# Minibinder mutants against a DUF1330 domain-containing protein

The target is a DUF1330 domain-containing protein from Pseudomonadota.

Target sequence: MSDKVYVIANFEISNSEEFRNYEKGFFGILKKHGGEFITFDDTPEKIEGEELKGRVAMWTFNSKNEFDSWYNDEEYQKLSKDHRHPNSVMHNLSVIKSLG

Starting minibinder, the first parent sequence: NKKLEELLKAKAKIEKLLESEEDPPSEDDVLDLVQFLMKYDPNRSFDEIWEYYEEFEAAKSDPKAAKKVMKKVAKVAMKVAKKAIKKALKKLQ

This is the structural model for those sequences.
Amino acid sequence: MSDKVYVIANFEISNSEEFRNYEKGFFGILKKHGGEFITFDDTPEKIEGEELKGRVAMWTFNSKNEFDSWYNDEEYQKLSKDHRHPNSVMHNLSVIKSLG
Amino acid sequence: NKKLEELLKAKAKIEKLLESEEDPPSEDDVLDLVQFLMKYDPNRSFDEIWEYYEEFEAAKSDPKAAKKVMKKVAKVAMKVAKKAIKKALKKLQ
Repeated sequence: MSDKVYVIANFEISNSEEFRNYEKGFFGILKKHGGEFITFDDTPEKIEGEELKGRVAMWTFNSKNEFDSWYNDEEYQKLSKDHRHPNSVMHNLSVIKSLG
Repeated sequence: NKKLEELLKAKAKIEKLLESEEDPPSEDDVLDLVQFLMKYDPNRSFDEIWEYYEEFEAAKSDPKAAKKVMKKVAKVAMKVAKKAIKKALKKLQ
């Protein structure tokens, strides 16, 4: 039985140099909560529907509980407030249940 | 074409990092290499790739050690770039 959840984010980066400070901290905090990075694409190809704007990134956690622990982590929130929020526009950040 | 162009630009950047003996290693350059691997390396997991960045962070107070780590990662990235370019060229045939 899988409690795994997937996280999908679509966001535009407005200050690449400063956003790198978010990137430098993101992966370590992700790993702290048992998360695993899957991929990112800066130029997703639209096949149908509305065009995604900017980067799409995906990662996973072993359960919703680990997602919650990551998102509510004060270290992550400070990293996000200091480096992500002022240097990007978040269009969608969603958690998705696995099928199985 | 767009993927091939991106790969050729990345390869050129990686070559410059491999050839650089006078520049101190840059954290941004290592992050670029790591992100390139996350995007284009089909055989390495996120954990494996992120270990390169952690290795650099552990070594960065010693410029010789840090440069050695950076060049190690750049060599891995060069192999991945060459393989990806070869694959992209075959798809154009």

All structures and binding effects described here were computed, not measured, and would need experiments to confirm them.

## Binder position 46 and the target's F27–F37 surface

Binding to the target was examined for the E27R, D32E and F46E mutant, and the predicted result was a large loss relative to the parent sequence. In the parent, E27 and D32 sat on binder helix 2, with E27 against target K24 and D32 in a salt bridge with target R20. F46, on helix 3, packed against target F27, L30, E36 and F37. The mutant gave no reliable pose, so its new contacts could not be read. F46E probably hurt by putting a negative charge among aromatic residues and near the acidic E36, but the three mutations were not separated. The parent stayed unchanged.

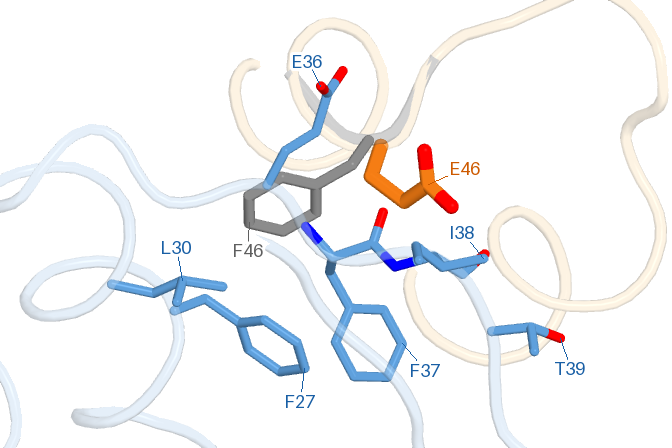
Close-up of F46E laid onto the earlier design's pose, near target F27, L30, E36, F37, I38 and T39, with the old side chain gray, the new one orange and the target blue. Only one of the repeated predictions is pictured each time, with dashes for its possible hydrogen bonds; the text follows the consensus of the predictions, so the two can differ.

Note on F46A with V76I: predicted binding went up. A46 still touched target F27 and F37 but no longer reached L30 or E36. Position 76, on helix 4, had no steady target contact before or after. Elsewhere, binder Y53 came to rest on target K24, while the hydrogen bond from the D28 backbone to target R20 disappeared. The contacts did not clearly explain the gain, and the two mutations could not be told apart. Both were carried into the new parent sequence.

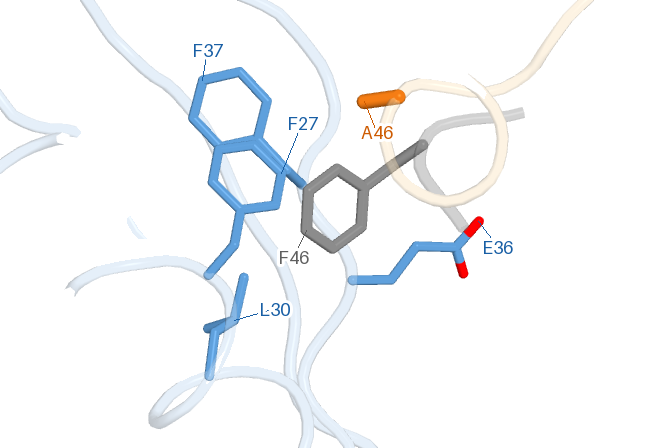
Close-up of F46A beside target F27, L30, E36 and F37.

## Helix 2 acids opposite target R20 and K24

As far as binding the target went, D32M with Q35A was predicted to be strongly detrimental. Both positions were on helix 2. D32 had paired with target R20, while Q35 had hydrogen-bonded to target E23 and packed against F40. The mutant's pose was too uncertain to show what replaced those contacts. Methionine has no charge to offer R20, which may have contributed, though the mutations came as a pair. The parent sequence was kept.

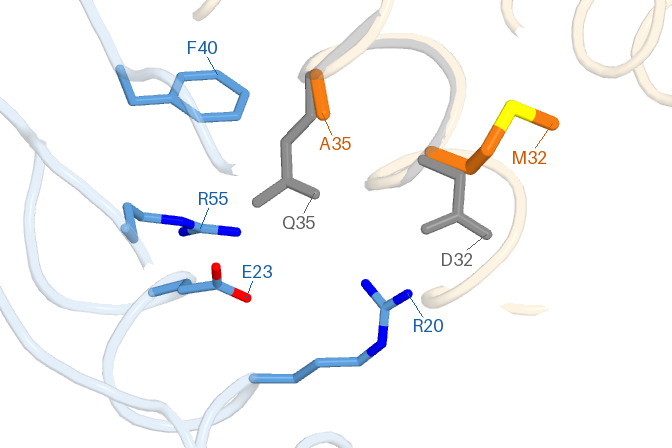
Close-up of D32M and Q35A laid onto the earlier design's pose, near target R20, E23, F40 and R55.

Entry D32H, effect: predicted unfavorable for binding. This single mutation replaced the acid that formed a salt bridge with target R20. Histidine cannot supply the negative charge of aspartate, so losing that pairing was the likely reason, although the mutant's own contacts could not be modelled with confidence. D32 remained in the parent sequence.

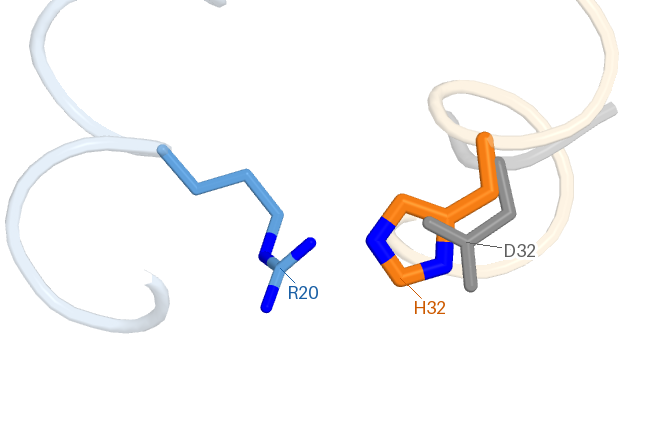
Close-up of D32H beside target R20.

When D28E was modeled, the predicted complex with the target was strongly destabilized. D28 lay one helical turn before D32, packing against target R20 and forming salt bridges with both R20 and K24. Glutamate keeps the negative charge but is longer, so the site may have been sensitive to side-chain length. Without a dependable pose, that remained a guess. The parent sequence did not change.

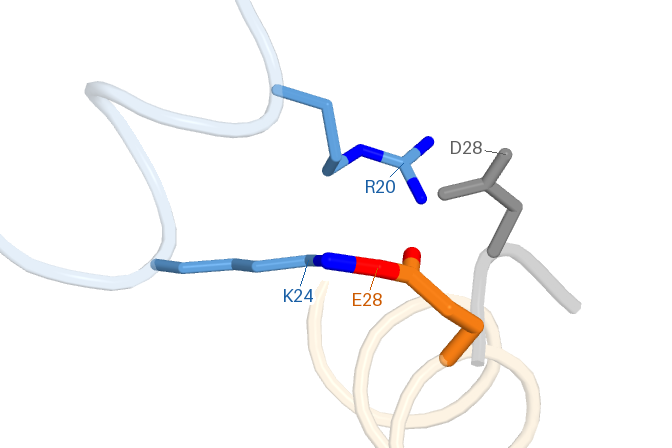
Close-up of D28E beside target R20 and K24.

## From target E36 across to F40

Binding to the target was examined for the D47E mutant, and the predicted result was parity with the parent sequence. D47, on helix 3, had rested against target K31 but also placed its negative charge close to that of target E36. E47 made no steady contact. Losing a favorable neighbor and an unfavorable one together may have roughly balanced out. The mutation was not carried forward.

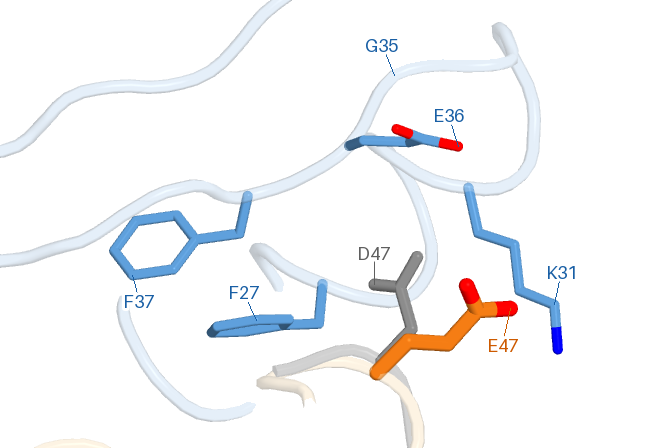
Close-up of D47E near target F27, K31, G35, E36 and F37.

Note on Q35M: predicted binding went up. Q35 had hydrogen-bonded to target E23 and packed against F40. M35 gave up that hydrogen bond, kept F40 and added F27. Binder K39 also packed on F40 and formed a salt bridge with target D42, while Y53 lost its contact with K24 and binder K13 drew close to the like-charged R20. A nonpolar side chain probably suited the two phenylalanines better than a polar one. M35 became part of the parent sequence.

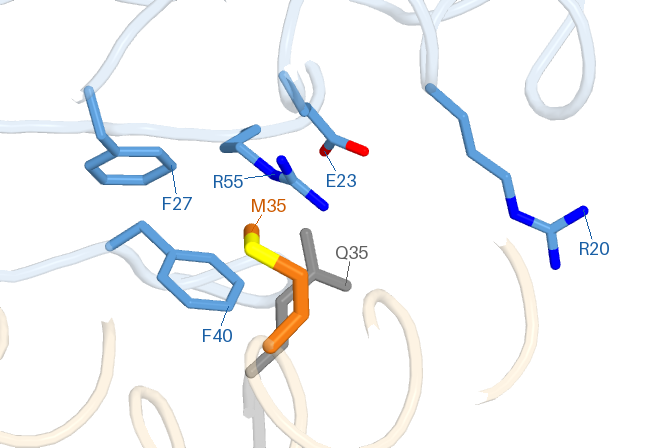
Close-up of Q35M near target R20, E23, F27, F40 and R55.

## L31 over target R20, E23 and K24

As far as binding the target went, L31V was predicted to be strongly detrimental. L31, on helix 2, had packed against target R20, E23 and K24. V31 kept R20 and K24 but lost E23. Nearby, D28 lost both its packing and its salt bridge with R20, even though the unfavorable approach of binder K13 to R20 also went away. D47 gained a contact with E36. Valine is smaller than leucine, so it may have covered this surface less well. The parent sequence kept L31.

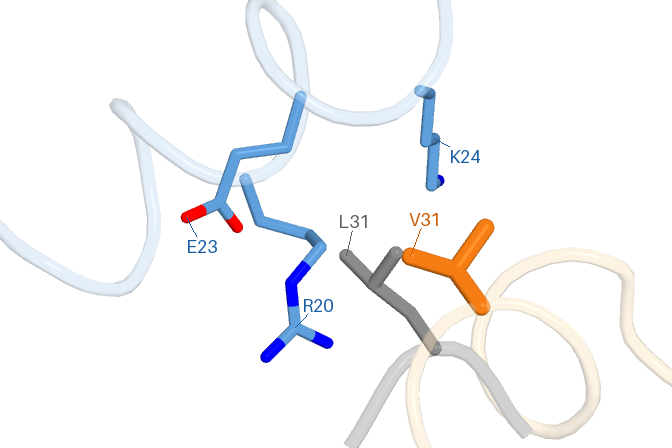
Close-up of L31V beside target R20, E23 and K24.

Entry K13E, E27K and L31F, effect: predicted unfavorable for binding. K13, on helix 1, had sat near the like-charged target R20, and E13 made no steady contact. E27 had packed on and paired with target K24, whereas K27 made only a marginal contact with it. F31 touched the same target residues as L31, and binder W50 lost its contact with K24. Setting a lysine against a lysine probably hurt, but the separate effects were not isolated. None of the three was carried forward.

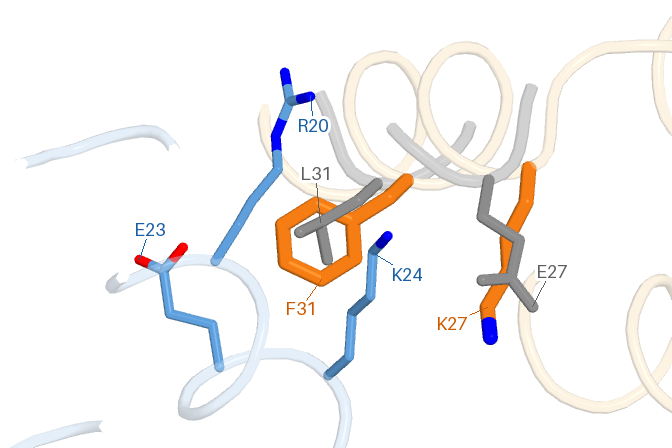
Close-up of L31F and E27K beside target R20, E23 and K24.

## Helix 2 and helix 3 across the same surface

When D32P was modeled, the predicted complex with the target was strongly destabilized. The mutation removed the aspartate that formed a salt bridge with target R20. Proline has no charge with which to replace that pairing, the likeliest reason for the loss, though no trustworthy pose was available to show the new arrangement. D32 stayed in the parent.

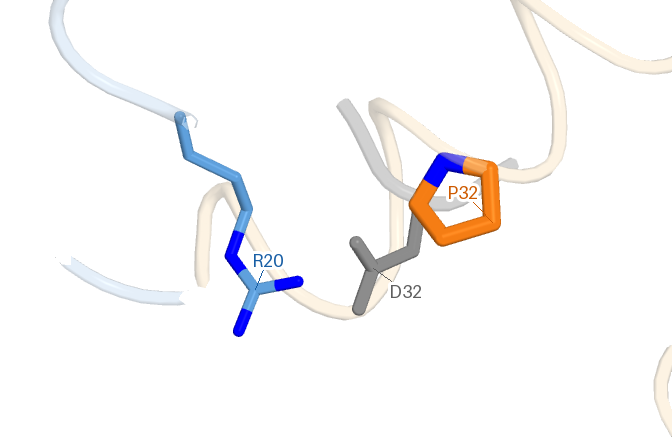
Close-up of D32P beside target R20.

Binding to the target was examined for the D28I and A46G mutant, and the predicted result was a large loss relative to the parent sequence. D28 had packed on target R20 and paired with R20 and K24, while A46 had rested on target F37. The altered interface could not be placed confidently. Isoleucine cannot form the salt bridges made by aspartate, which may have mattered, but A46G could also have contributed. The parent kept D28 and A46.

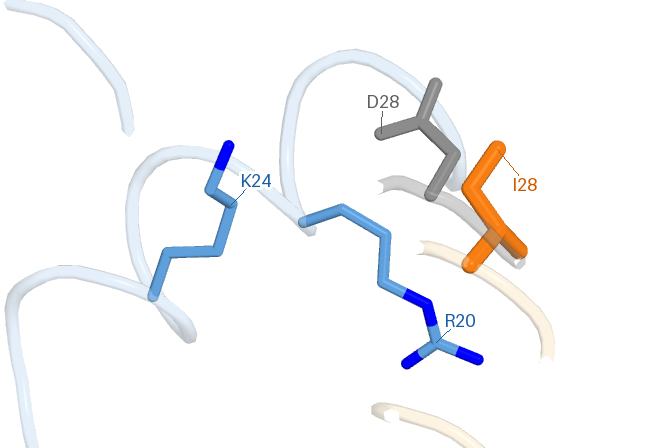
Close-up of D28I beside target R20 and K24.

Note on L31F with V69I: predicted binding went down. F31 packed against the same target residues as L31, namely R20, E23 and K24. Position 69, on helix 4, made no steady target contact with either residue. The only other change was that binder K13 moved away from the like-charged R20, which should not have hurt. The contacts therefore left the loss unexplained, and the pair was not separated. Neither mutation entered the parent sequence.

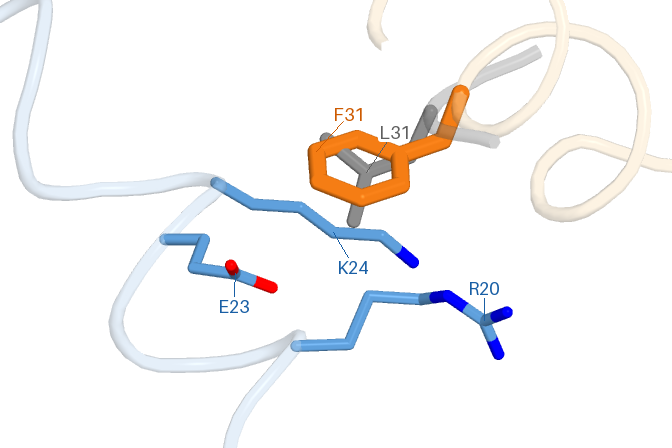
Close-up of L31F beside target R20, E23 and K24.

As far as binding the target went, A46W was predicted to be beneficial. A46 had packed only against target F37. W46 reached F27, L30, K31, E36 and F37, and binder Y53 regained its contact with K24. The K39 salt bridge with target D42 was lost, as was the close approach of D47 to the like-charged E36. The large aromatic side chain probably covered this mostly nonpolar surface better than alanine. W46 was carried into the parent sequence.

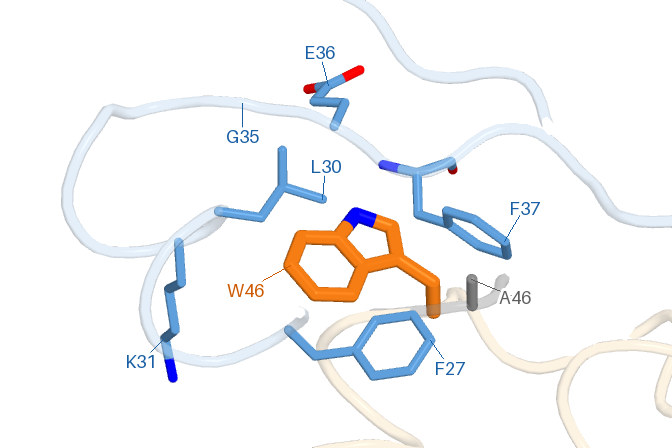
Close-up of A46W near target F27, L30, K31, G35, E36 and F37.

## Either side of target K24 and K31

Entry D28L with E54M, effect: predicted strongly unfavorable for binding. D28 had packed on target R20 and formed a salt bridge with K24, and L28 kept only the R20 packing. On helix 3, E54 had paired with target K31, but M54 made no steady contact. Contacts from L31 to R20 and from W50 and Y53 to K24 also vanished, despite a new salt bridge between D47 and K31. Losing two acids beside basic target residues was a plausible cause, with their shares unresolved. The parent stayed as it was.

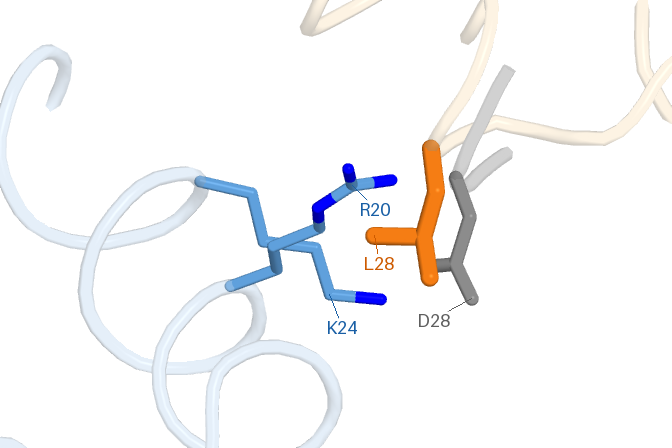
Close-up of D28L beside target R20 and K24.

When W50Y was modeled, the predicted complex with the target was strongly destabilized. W50, on helix 3, had packed on target K24 and F27. Y50 kept F27, lost K24, and gained G28 and K31, with its side chain hydrogen-bonding to the G28 backbone. The E27 salt bridge and the Y53 packing, both with K24, were lost as well. Tyrosine's smaller aromatic surface may have been a poorer fit, but the new contacts made the size of the loss hard to explain. W50 was retained.

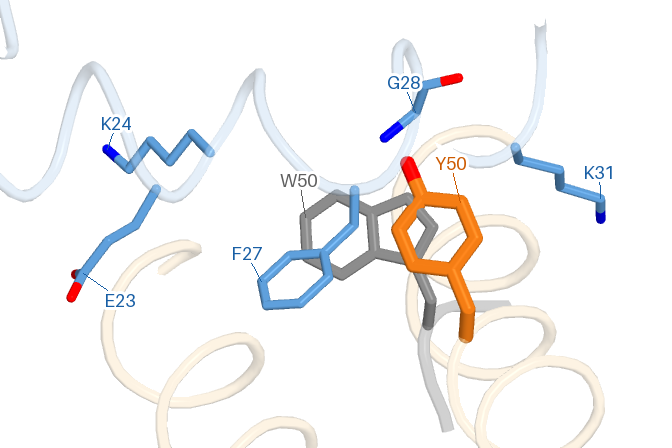
Close-up of W50Y near target E23, K24, F27, G28 and K31.

Binding to the target was examined for the E6R, D28N and D47K mutant, and the predicted result was a gain over the parent sequence. On helix 1, position 6 went from no steady contact to a marginal touch on target T43. N28 still packed on R20 and exchanged the salt bridge with K24 for a hydrogen bond. K47 formed a salt bridge with target E36. That new pairing of opposite charges may have helped, but the mutations were not tested apart. All three were carried forward.

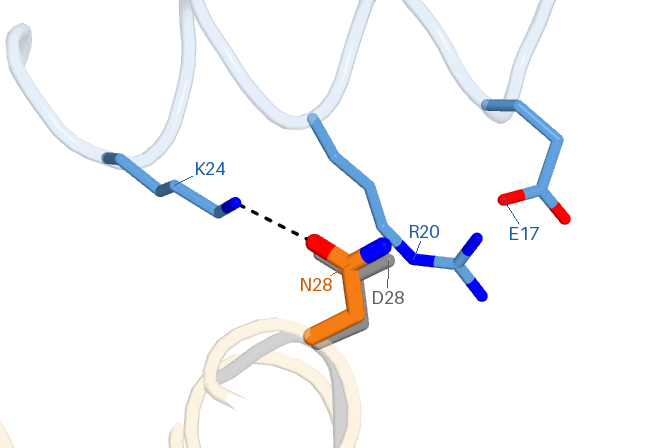
Close-up of D28N near target E17, R20 and K24.

This last mutant was the overall best, and its binding was predicted to be far better than that of the starting design.

Final sequence: NKKLERLLKAKAKIEKLLESEEDPPSENDVLDLVMFLMKYDPNRSWKEIWEYYEEFEAAKSDPKAAKKVMKKVAKIAMKVAKKAIKKALKKLQ

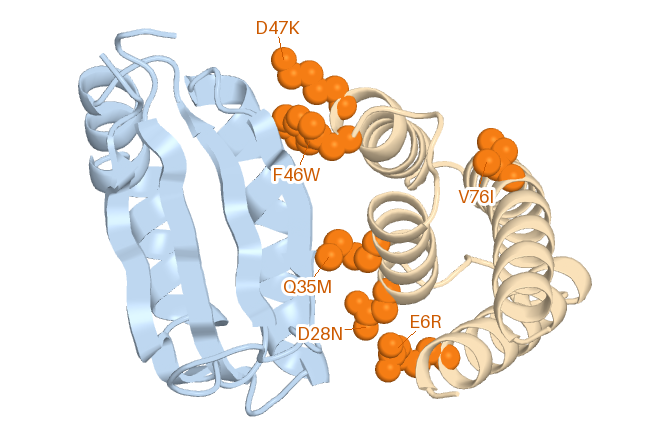
The whole final complex, with the target pale blue, the binder pale orange and the side chains that differ from the start shown as orange spheres.

## What this target wants from a binder

The predictions favor a nonpolar center with charged partners around it. At binder position 46, a large aromatic side chain suits the surface around target F27, L30 and F37. Tryptophan clearly beat alanine there, while the poor results for glutamate and glycine came from combined mutants. Methionine at 35 is favored over glutamine against F27 and F40, and tryptophan at 50 over tyrosine.

Beside target R20, position 32 favors aspartate: histidine and proline each lost on their own. Position 28 is subtler. Glutamate failed alone, isoleucine and leucine failed in combinations, and asparagine appeared in a winning combination, so a short polar side chain seems to suit it better than a strict need for charge. Leucine at 31 is favored over valine, while phenylalanine there remains doubtful.

An acid at 27 facing K24, an acid at 54 facing K31 and a lysine at 47 facing E36 all make sense by charge, though none of these preferences was isolated. What the predictions advise against is trimming L31 or W50, removing the acid at 32, or placing like charges opposite each other.